Biochemist: The target is a YqcC-like domain-containing protein from Gammaproteobacteria, and the binder is a nanobody, numbered sequentially along its chain.

Target: MMHQQVAVLLSQIEIELKNLQLWSVVPPSAEALASQAPFCCDTMPLEHWLQFIFIPRMGALVEGRLPLPVSIAVCPIAEEAFAPVTEEKLKLINRIADLDQLLSGKRIQQSARC

Starting nanobody: QVQLVESGGGLVQAGGSLRLSCAASGSVFSAIVMGWYRQAPGKQRELVAAILAGGPLPYADSVKGRFTISRDNAKNTVYLQMNSLKPGDTAVYYCNLKRWIGSSSESYWGQGTQVTVSS

Predicted structure:
Amino acid sequence: MMHQQVAVLLSQIEIELKNLQLWSVVPPSAEALASQAPFCCDTMPLEHWLQFIFIPRMGALVEGRLPLPVSIAVCPIAEEAFAPVTEEKLKLINRIADLDQLLSGKRIQQSARC
Amino acid sequence: QVQLVESGGGLVQAGGSLRLSCAASGSVFSAIVMGWYRQAPGKQRELVAAILAGGPLPYADSVKGRFTISRDNAKNTVYLQMNSLKPGDTAVYYCNLKRWIGSSSESYWGQGTQVTVSS
Repeated sequence: MMHQQVAVLLSQIEIELKNLQLWSVVPPSAEALASQAPFCCDTMPLEHWLQFIFIPRMGALVEGRLPLPVSIAVCPIAEEAFAPVTEEKLKLINRIADLDQLLSGKRIQQSARC
Repeated sequence: QVQLVESGGGLVQAGGSLRLSCAASGSVFSAIVMGWYRQAPGKQRELVAAILAGGPLPYADSVKGRFTISRDNAKNTVYLQMNSLKPGDTAVYYCNLKRWIGSSSESYWGQGTQVTVSS
């Protein structure tokens, strides 16, 4: 059940990234993906981390029916990375916050919910 | 246009070890998840281990502590070290590579390599 809900949210995050024209057709270099920094913040924007690292990792966990992380807080990072959080970005932010809430039971969101 | 070449399977006695290798060639780029699935006769295929740039994913409970996945990025090769093998590990092991390109994801499979653990 939780794995299915995560799969739906991952798909919705992908859709919102595409709607915002943040979905890239050019992947980051192997060097950029090897970053040791949190969220690869020294080598790529957050939308690339979401697309090329987070979604693939979460997708593999769902497909393999493996334990999902229970301590995540992506929404605060997303609000900082996508600042200012305009009305058009709220759908993306809300889907990320929904995922945080589903997995960790916590929702840390400063932007308007809707 | 991605080819996966598996090696390292075979027959081994219980308690023994094997190391599987999977070399990826062709248009292999960043943002991939590589891993191993296995399928025993009459059973569904199951994920054993997977790895991406951030390191290994959690292992299946049945192999945790006995199997280790690793990756040599320079060679686009993933390894599965299998220790303390049990007859229940007998299966065909398949290498899998999944990548995200544009709006789609692509999954590629190796031909499979037989691992047989005798008691």

How does it sit?

Structural biologist: Every structure and outcome here is computed, and none is measured. The nanobody lies against a largely helical surface. In CDR2, Leu52, Leu57 and the Gly55 backbone meet target Arg57. Binder Leu57 also touches target Ala60 and Leu61, Pro58 rests on that same Leu61, and Ala53 reaches target Leu33. Ala31 in CDR1 meets target Phe52, while framework Leu47 covers target Gly64 and Leu66. In CDR3, Trp100 sits on target Pro56, and Lys98 forms a salt bridge with target Glu63.

Biochemist: True or false: swapping binder Leu57 to Tyr is predicted to favor binding.

Structural biologist: False; it is strongly disfavored. Leucine fits against target Arg57, Ala60 and Leu61, whereas the tyrosine variant finds no reliable pose. The longer, rigid ring may be too much for that space.

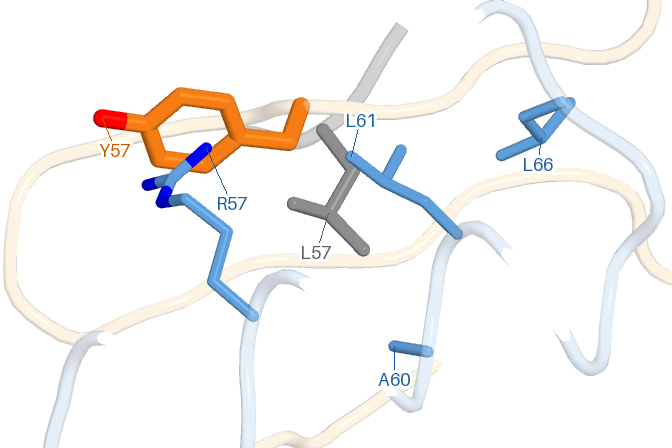
Leu57 to Tyr overlaid on the earlier pose near target Arg57, Ala60 and Leu61, with the old side chain gray, the new one orange and target residues blue. These views use one predicted model apiece and draw its polar contacts as dashes; a bond that most other predictions lack is treated as absent in the text.

Biochemist: Classify predicted binding after Gly55 to Gln in CDR2: increased, decreased or unchanged?

Structural biologist: Greatly increased, making this the current lead. Glycine offers a backbone hydrogen bond to target Arg57; glutamine instead hydrogen-bonds to Gln36 in a target loop. Its long polar side chain plausibly reaches a partner that glycine cannot.

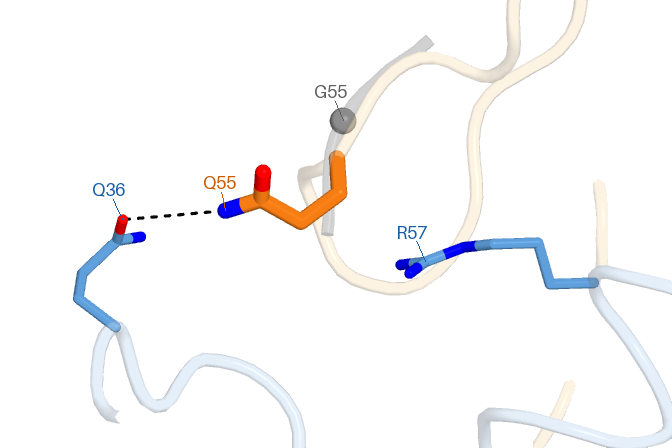
Gly55 to Gln, with target Gln36 and Arg57.

Biochemist: Gain, loss or no change from Pro58 to Thr in CDR2?

Structural biologist: A large predicted loss. Proline lies against target Leu61, and with threonine the complex cannot be placed with confidence. The ring probably supplies both a nonpolar surface and a backbone restraint.

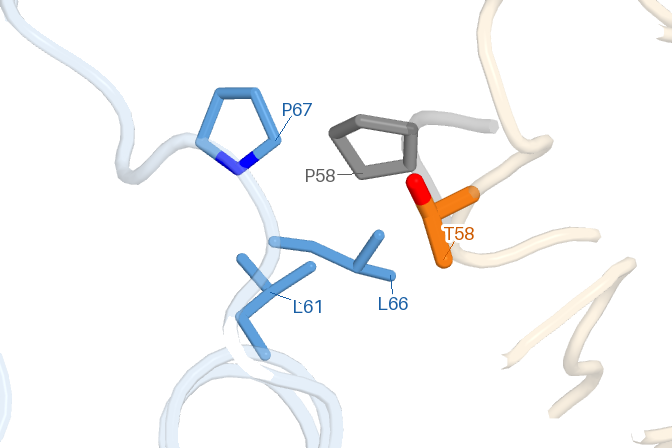
Pro58 to Thr, with target Leu61, Leu66 and Pro67.

Biochemist: Is weaker binding predicted for Pro58 to Trp together with Lys98 to Tyr?

Structural biologist: Yes, much weaker binding is predicted, and no dependable pose emerges. The variant gives up the proline beside target Leu61 and the positive charge paired with target Glu63. Either could be responsible.

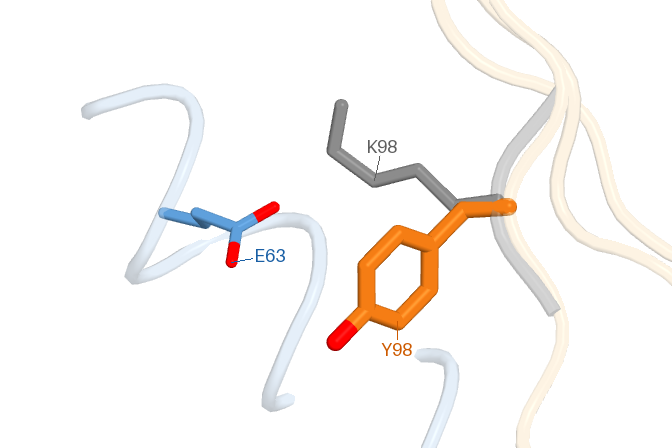
Lys98 to Tyr overlaid on the earlier pose, with target Glu63.

Biochemist: So if I introduce Leu52 to Ile and Leu57 to Ile in CDR2, does predicted binding go down?

Structural biologist: Yes, it drops sharply in the prediction. Binder residue 52 trades target Ile53 for Pro56 while keeping Arg57, and residue 57 keeps target Arg57 and Leu61. But the pose shifts. Despite new contacts from binder Ile32 and Ala53, Ala31 leaves target Phe52, Val33 leaves target Ala60, and Lys98 no longer lies against target Glu63. Branching nearer the backbone may spoil the fit at either position.

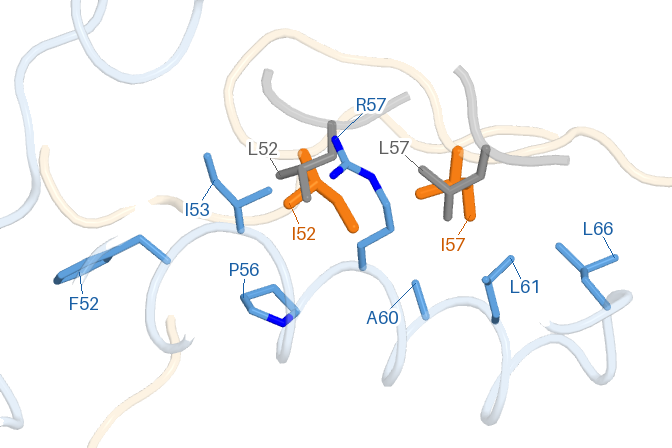
Leu52 to Ile and Leu57 to Ile, with target Ile53, Pro56, Arg57 and Leu61.

Biochemist: Does Gly102 to Leu in CDR3 retain, exceed or fall short of the current lead's predicted binding?

Structural biologist: It falls short. Glycine only grazes target Glu14, Trp23 and Ile55. Leucine reaches target Leu10, and binder Val33 picks up target Pro56, but binder Leu57 loses target Leu61, and Trp100 loses target Gly59 and Ala60. The added bulk seems to unsettle packing elsewhere.

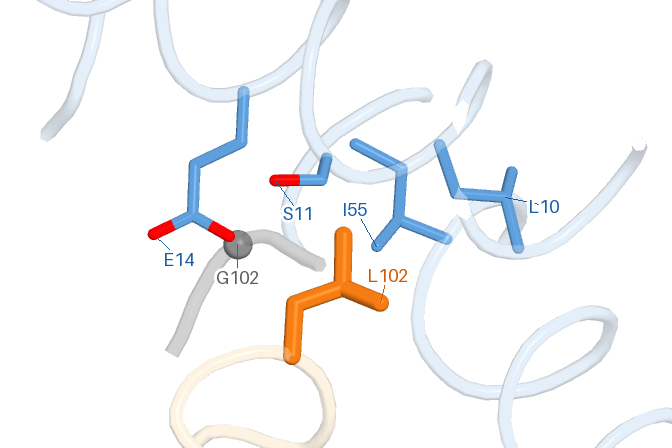
Gly102 to Leu, with the old binder overlaid on the new pose near target Leu10, Glu14 and Ile55.

Biochemist: True or false: Val33 to Trp in CDR1 is expected to favor binding.

Structural biologist: False; the model disfavors it. Both side chains touch target Ala60, but the nanobody shifts, presumably to accommodate the indole. Binder Trp100 and Ala53 find new contacts, while Ala31, Leu47 and Leu52 lose target Phe52, Leu66 and Ile53, respectively.

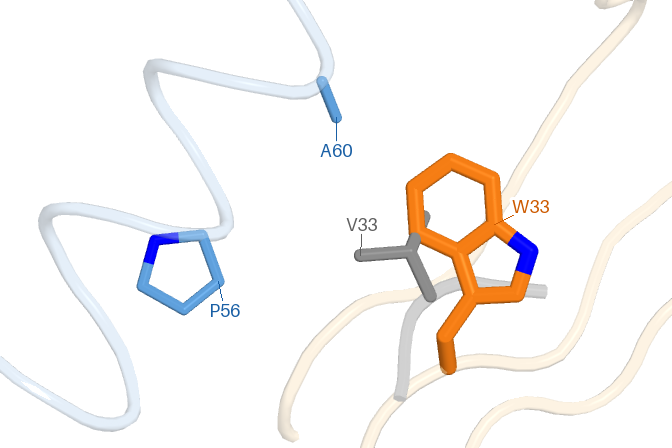
Val33 to Trp, with target Pro56 and Ala60.

Biochemist: How would you classify Ala31 to Lys combined with Pro58 to Val?

Structural biologist: Predicted binding is greatly decreased, with no trustworthy pose. A long, charged side chain replaces the methyl against target Phe52, and the proline beside target Leu61 goes too. Their effects cannot be separated here.

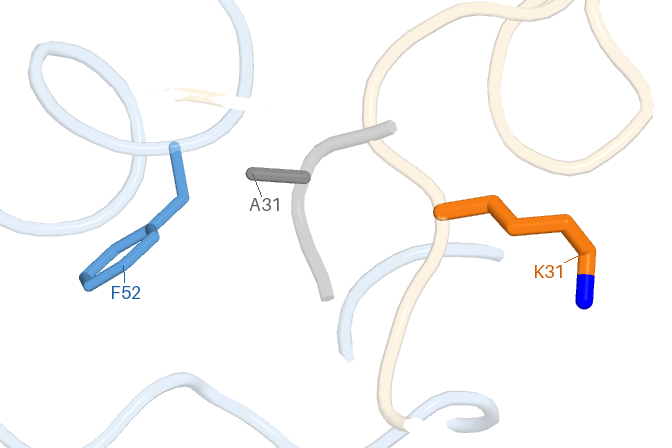
Ala31 to Lys overlaid on the earlier pose, with target Phe52.

Biochemist: Gain, loss or no change from Ser30 to Gly with Ala31 to Ser, both in CDR1?

Structural biologist: A predicted gain, and both swaps join Gln55 in the current lead. Residue 30 goes from resting on target Pro27 to merely brushing it and target Leu33. Ser31 keeps the contact with target Phe52, hydrogen-bonds to its backbone and adds target Pro56. That bond is an appealing explanation, but glycine's flexibility could also contribute.

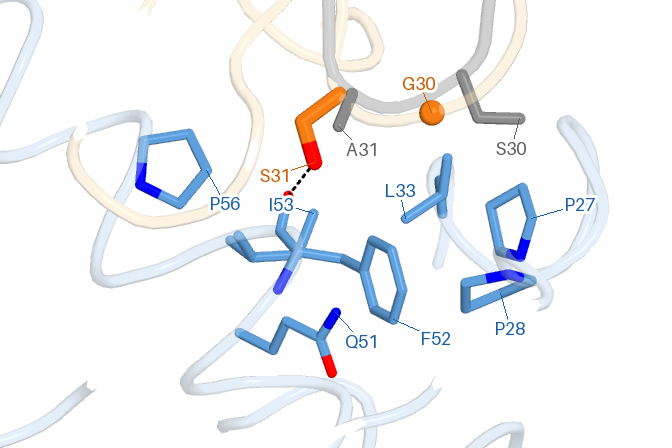
Ser30 to Gly and Ala31 to Ser, with target Pro27, Leu33, Phe52 and Pro56.

Biochemist: Would one expect Ser103 to Thr in CDR3 to bind less well than the current lead?

Structural biologist: No, better binding is expected, so Thr103 is carried forward. Both residues touch target Leu10 and hydrogen-bond to target Glu14 through backbone and side chain, and binder Ser105 actually loses a hydrogen bond to target Glu63. The contacts don't explain the gain; perhaps the branched side chain steadies the loop.

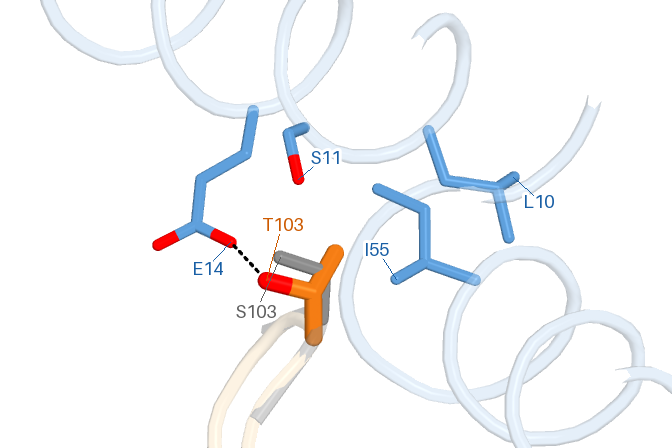
Ser103 to Thr, with target Leu10 and Glu14.

Biochemist: If I introduce Ser31 to Gly and, in CDR3, Ser105 to Asp, does modelled binding go down?

Structural biologist: Yes, it is predicted to drop steeply, and the pose becomes uncertain. Glycine removes the side chain that meets target Phe52 and Pro56. Aspartate puts a negative charge where serine skims target Glu63, which could be repulsive. Either or both may matter.

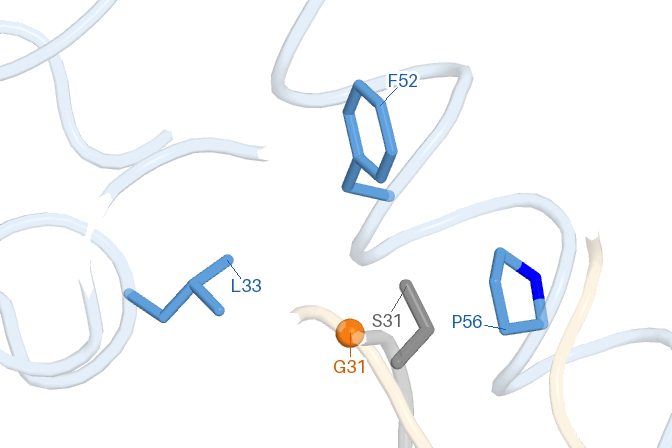
Ser31 to Gly, with target Leu33, Phe52 and Pro56.

Biochemist: Does Trp100 to Ile retain, exceed or fall short of the current lead?

Structural biologist: Its modelled binding falls far short. Tryptophan spans target Pro56, Gly59, Ala60 and Glu63, while isoleucine reaches only Pro56. With so little side chain at Gly59 and Ala60, the helix offers a shallow surface that probably suits a broad, flat ring.

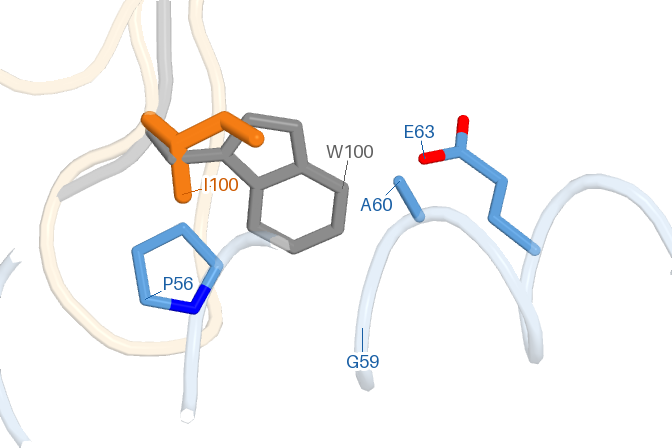
Trp100 to Ile, with target Pro56, Gly59, Ala60 and Glu63.

Biochemist: True or false: Lys98 to Tyr with Gly102 to Ala is predicted to favor binding.

Structural biologist: False; the prediction is far worse and settles on no convincing pose. Tyrosine cannot keep the salt bridge to target Glu63, and alanine adds a methyl where glycine passes close to target Glu14, Trp23, Ile55 and Pro56. Both Tyr98 variants fare badly, but each carries another suspect swap.

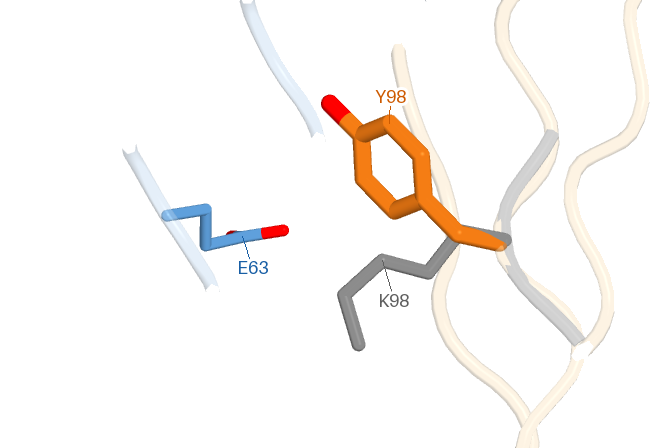
Lys98 to Tyr overlaid on the earlier pose, with target Glu63.

Biochemist: Increased, decreased or unchanged for Phe29 to Ser with Ser31 to Ala, in CDR1?

Structural biologist: Computed binding is decreased. Ala31 touches target Phe52 and Pro56 but lacks the hydrogen bond to the Phe52 backbone. That fits a useful role for the hydroxyl. However, although neither residue at binder position 29 makes steady target contact, phenylalanine might support the loop from within.

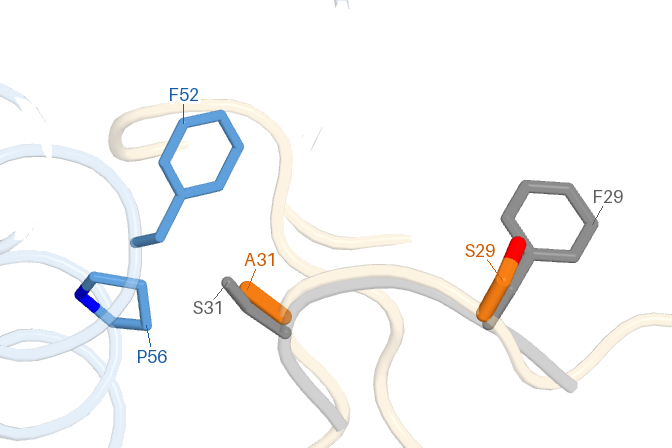
Phe29 to Ser and Ser31 to Ala, with target Phe52 and Pro56.

Biochemist: Gain, loss or no change from Thr103 to Val?

Structural biologist: Essentially no predicted change, so threonine stays. Valine keeps the contact with target Leu10 and the backbone hydrogen bond to target Glu14, losing only the side-chain bond. Since threonine outdoes serine and valine matches threonine, the branched shape seems to matter more than the hydroxyl.

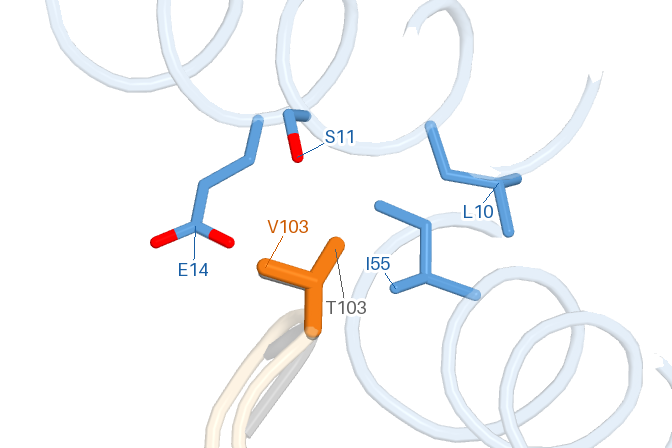
Thr103 to Val, with target Leu10 and Glu14.

Biochemist: Is weaker binding expected from Trp100 to Phe?

Structural biologist: No, comparable binding is predicted, and the current lead keeps tryptophan. Phenylalanine covers the same target Pro56, Gly59, Ala60 and Glu63, and binder Ser105 regains its hydrogen bond to that glutamate. Set beside isoleucine, this suggests that an aromatic face is what counts.

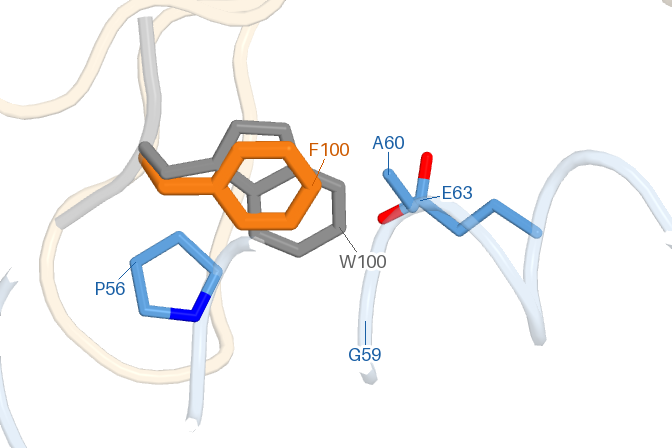
Trp100 to Phe, with target Pro56, Gly59, Ala60 and Glu63.

Biochemist: And if I introduce Ser31 to Tyr with Pro58 to Met, does computed binding go down?

Structural biologist: Yes, heavily, according to the model, which yields no credible pose. A large ring replaces the serine bonded to the target Phe52 backbone, and a flexible chain replaces the proline against target Leu61 and Pro67. Neither swap can be singled out.

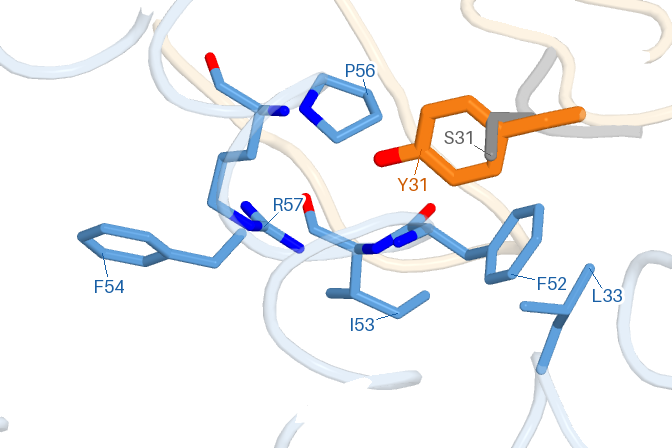
Ser31 to Tyr overlaid on the earlier pose, with target Leu33, Phe52 and Pro56.

Biochemist: Does Ser31 to Phe alone retain, exceed or fall short of the current lead?

Structural biologist: It falls far short in predicted binding. The ring touches target Leu33 and Phe52 but gives up the hydrogen bond and target Pro56. Binder Thr103 gains packing against target Glu14, while Trp100 loses target Glu63. Position 31 appears to need a small side chain.

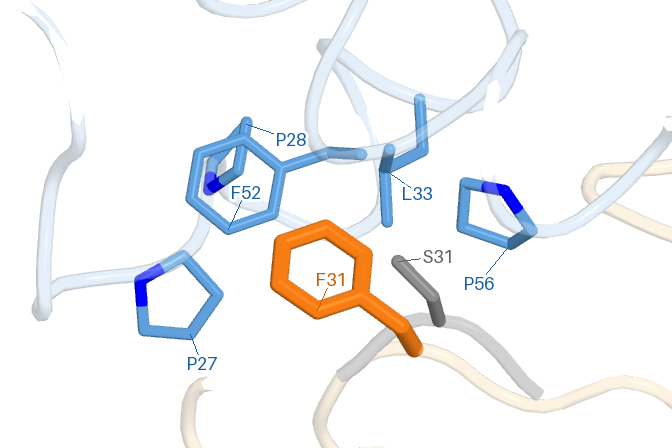
Ser31 to Phe, with target Leu33, Phe52 and Pro56.

Biochemist: Which design comes out best overall?

Structural biologist: The one combining Ser30 to Gly, Ala31 to Ser, Gly55 to Gln and Ser103 to Thr. It is predicted to bind far better than the start, with a confidently modelled interface.

Final nanobody: QVQLVESGGGLVQAGGSLRLSCAASGSVFGSIVMGWYRQAPGKQRELVAAILAGQPLPYADSVKGRFTISRDNAKNTVYLQMNSLKPGDTAVYYCNLKRWIGTSSESYWGQGTQVTVSS

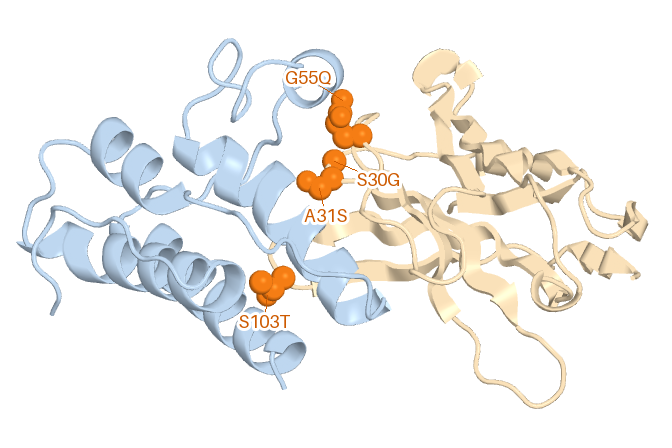
The whole final complex, with the target pale blue, the binder pale orange and side chains that differ from the start as orange spheres.

Biochemist: So what does this target want from a binder?

Structural biologist: The predictions favor close, well-shaped packing along the target's surface from Phe52 to Pro67. Binder position 100 needs an aromatic ring, Trp or Phe, over target Pro56, Gly59 and Ala60. Leucines at binder positions 52 and 57 flank target Arg57, Pro58 meets target Leu61 and Pro67, compact Val33 meets target Ala60, and Leu47 covers target Gly64 and Leu66. Lys98 opposite target Glu63 looks worth keeping, though no variant changes it alone.

Around that core, they favor a small hydrogen-bonding serine at binder position 31, alongside Gly30, and a branched Thr or Val at 103 beside target Leu10 and Glu14. Glutamine at binder position 55 brings a large predicted gain, although its bond to target Gln36 is not among the final model's steady contacts.

They disfavor large rings at binder positions 31, 33 and 57, bulk at 102, isoleucine at 100 or at 52 and 57 together, and replacing Pro58. On this surface, a new contact is a poor bargain when it dislodges those already in place.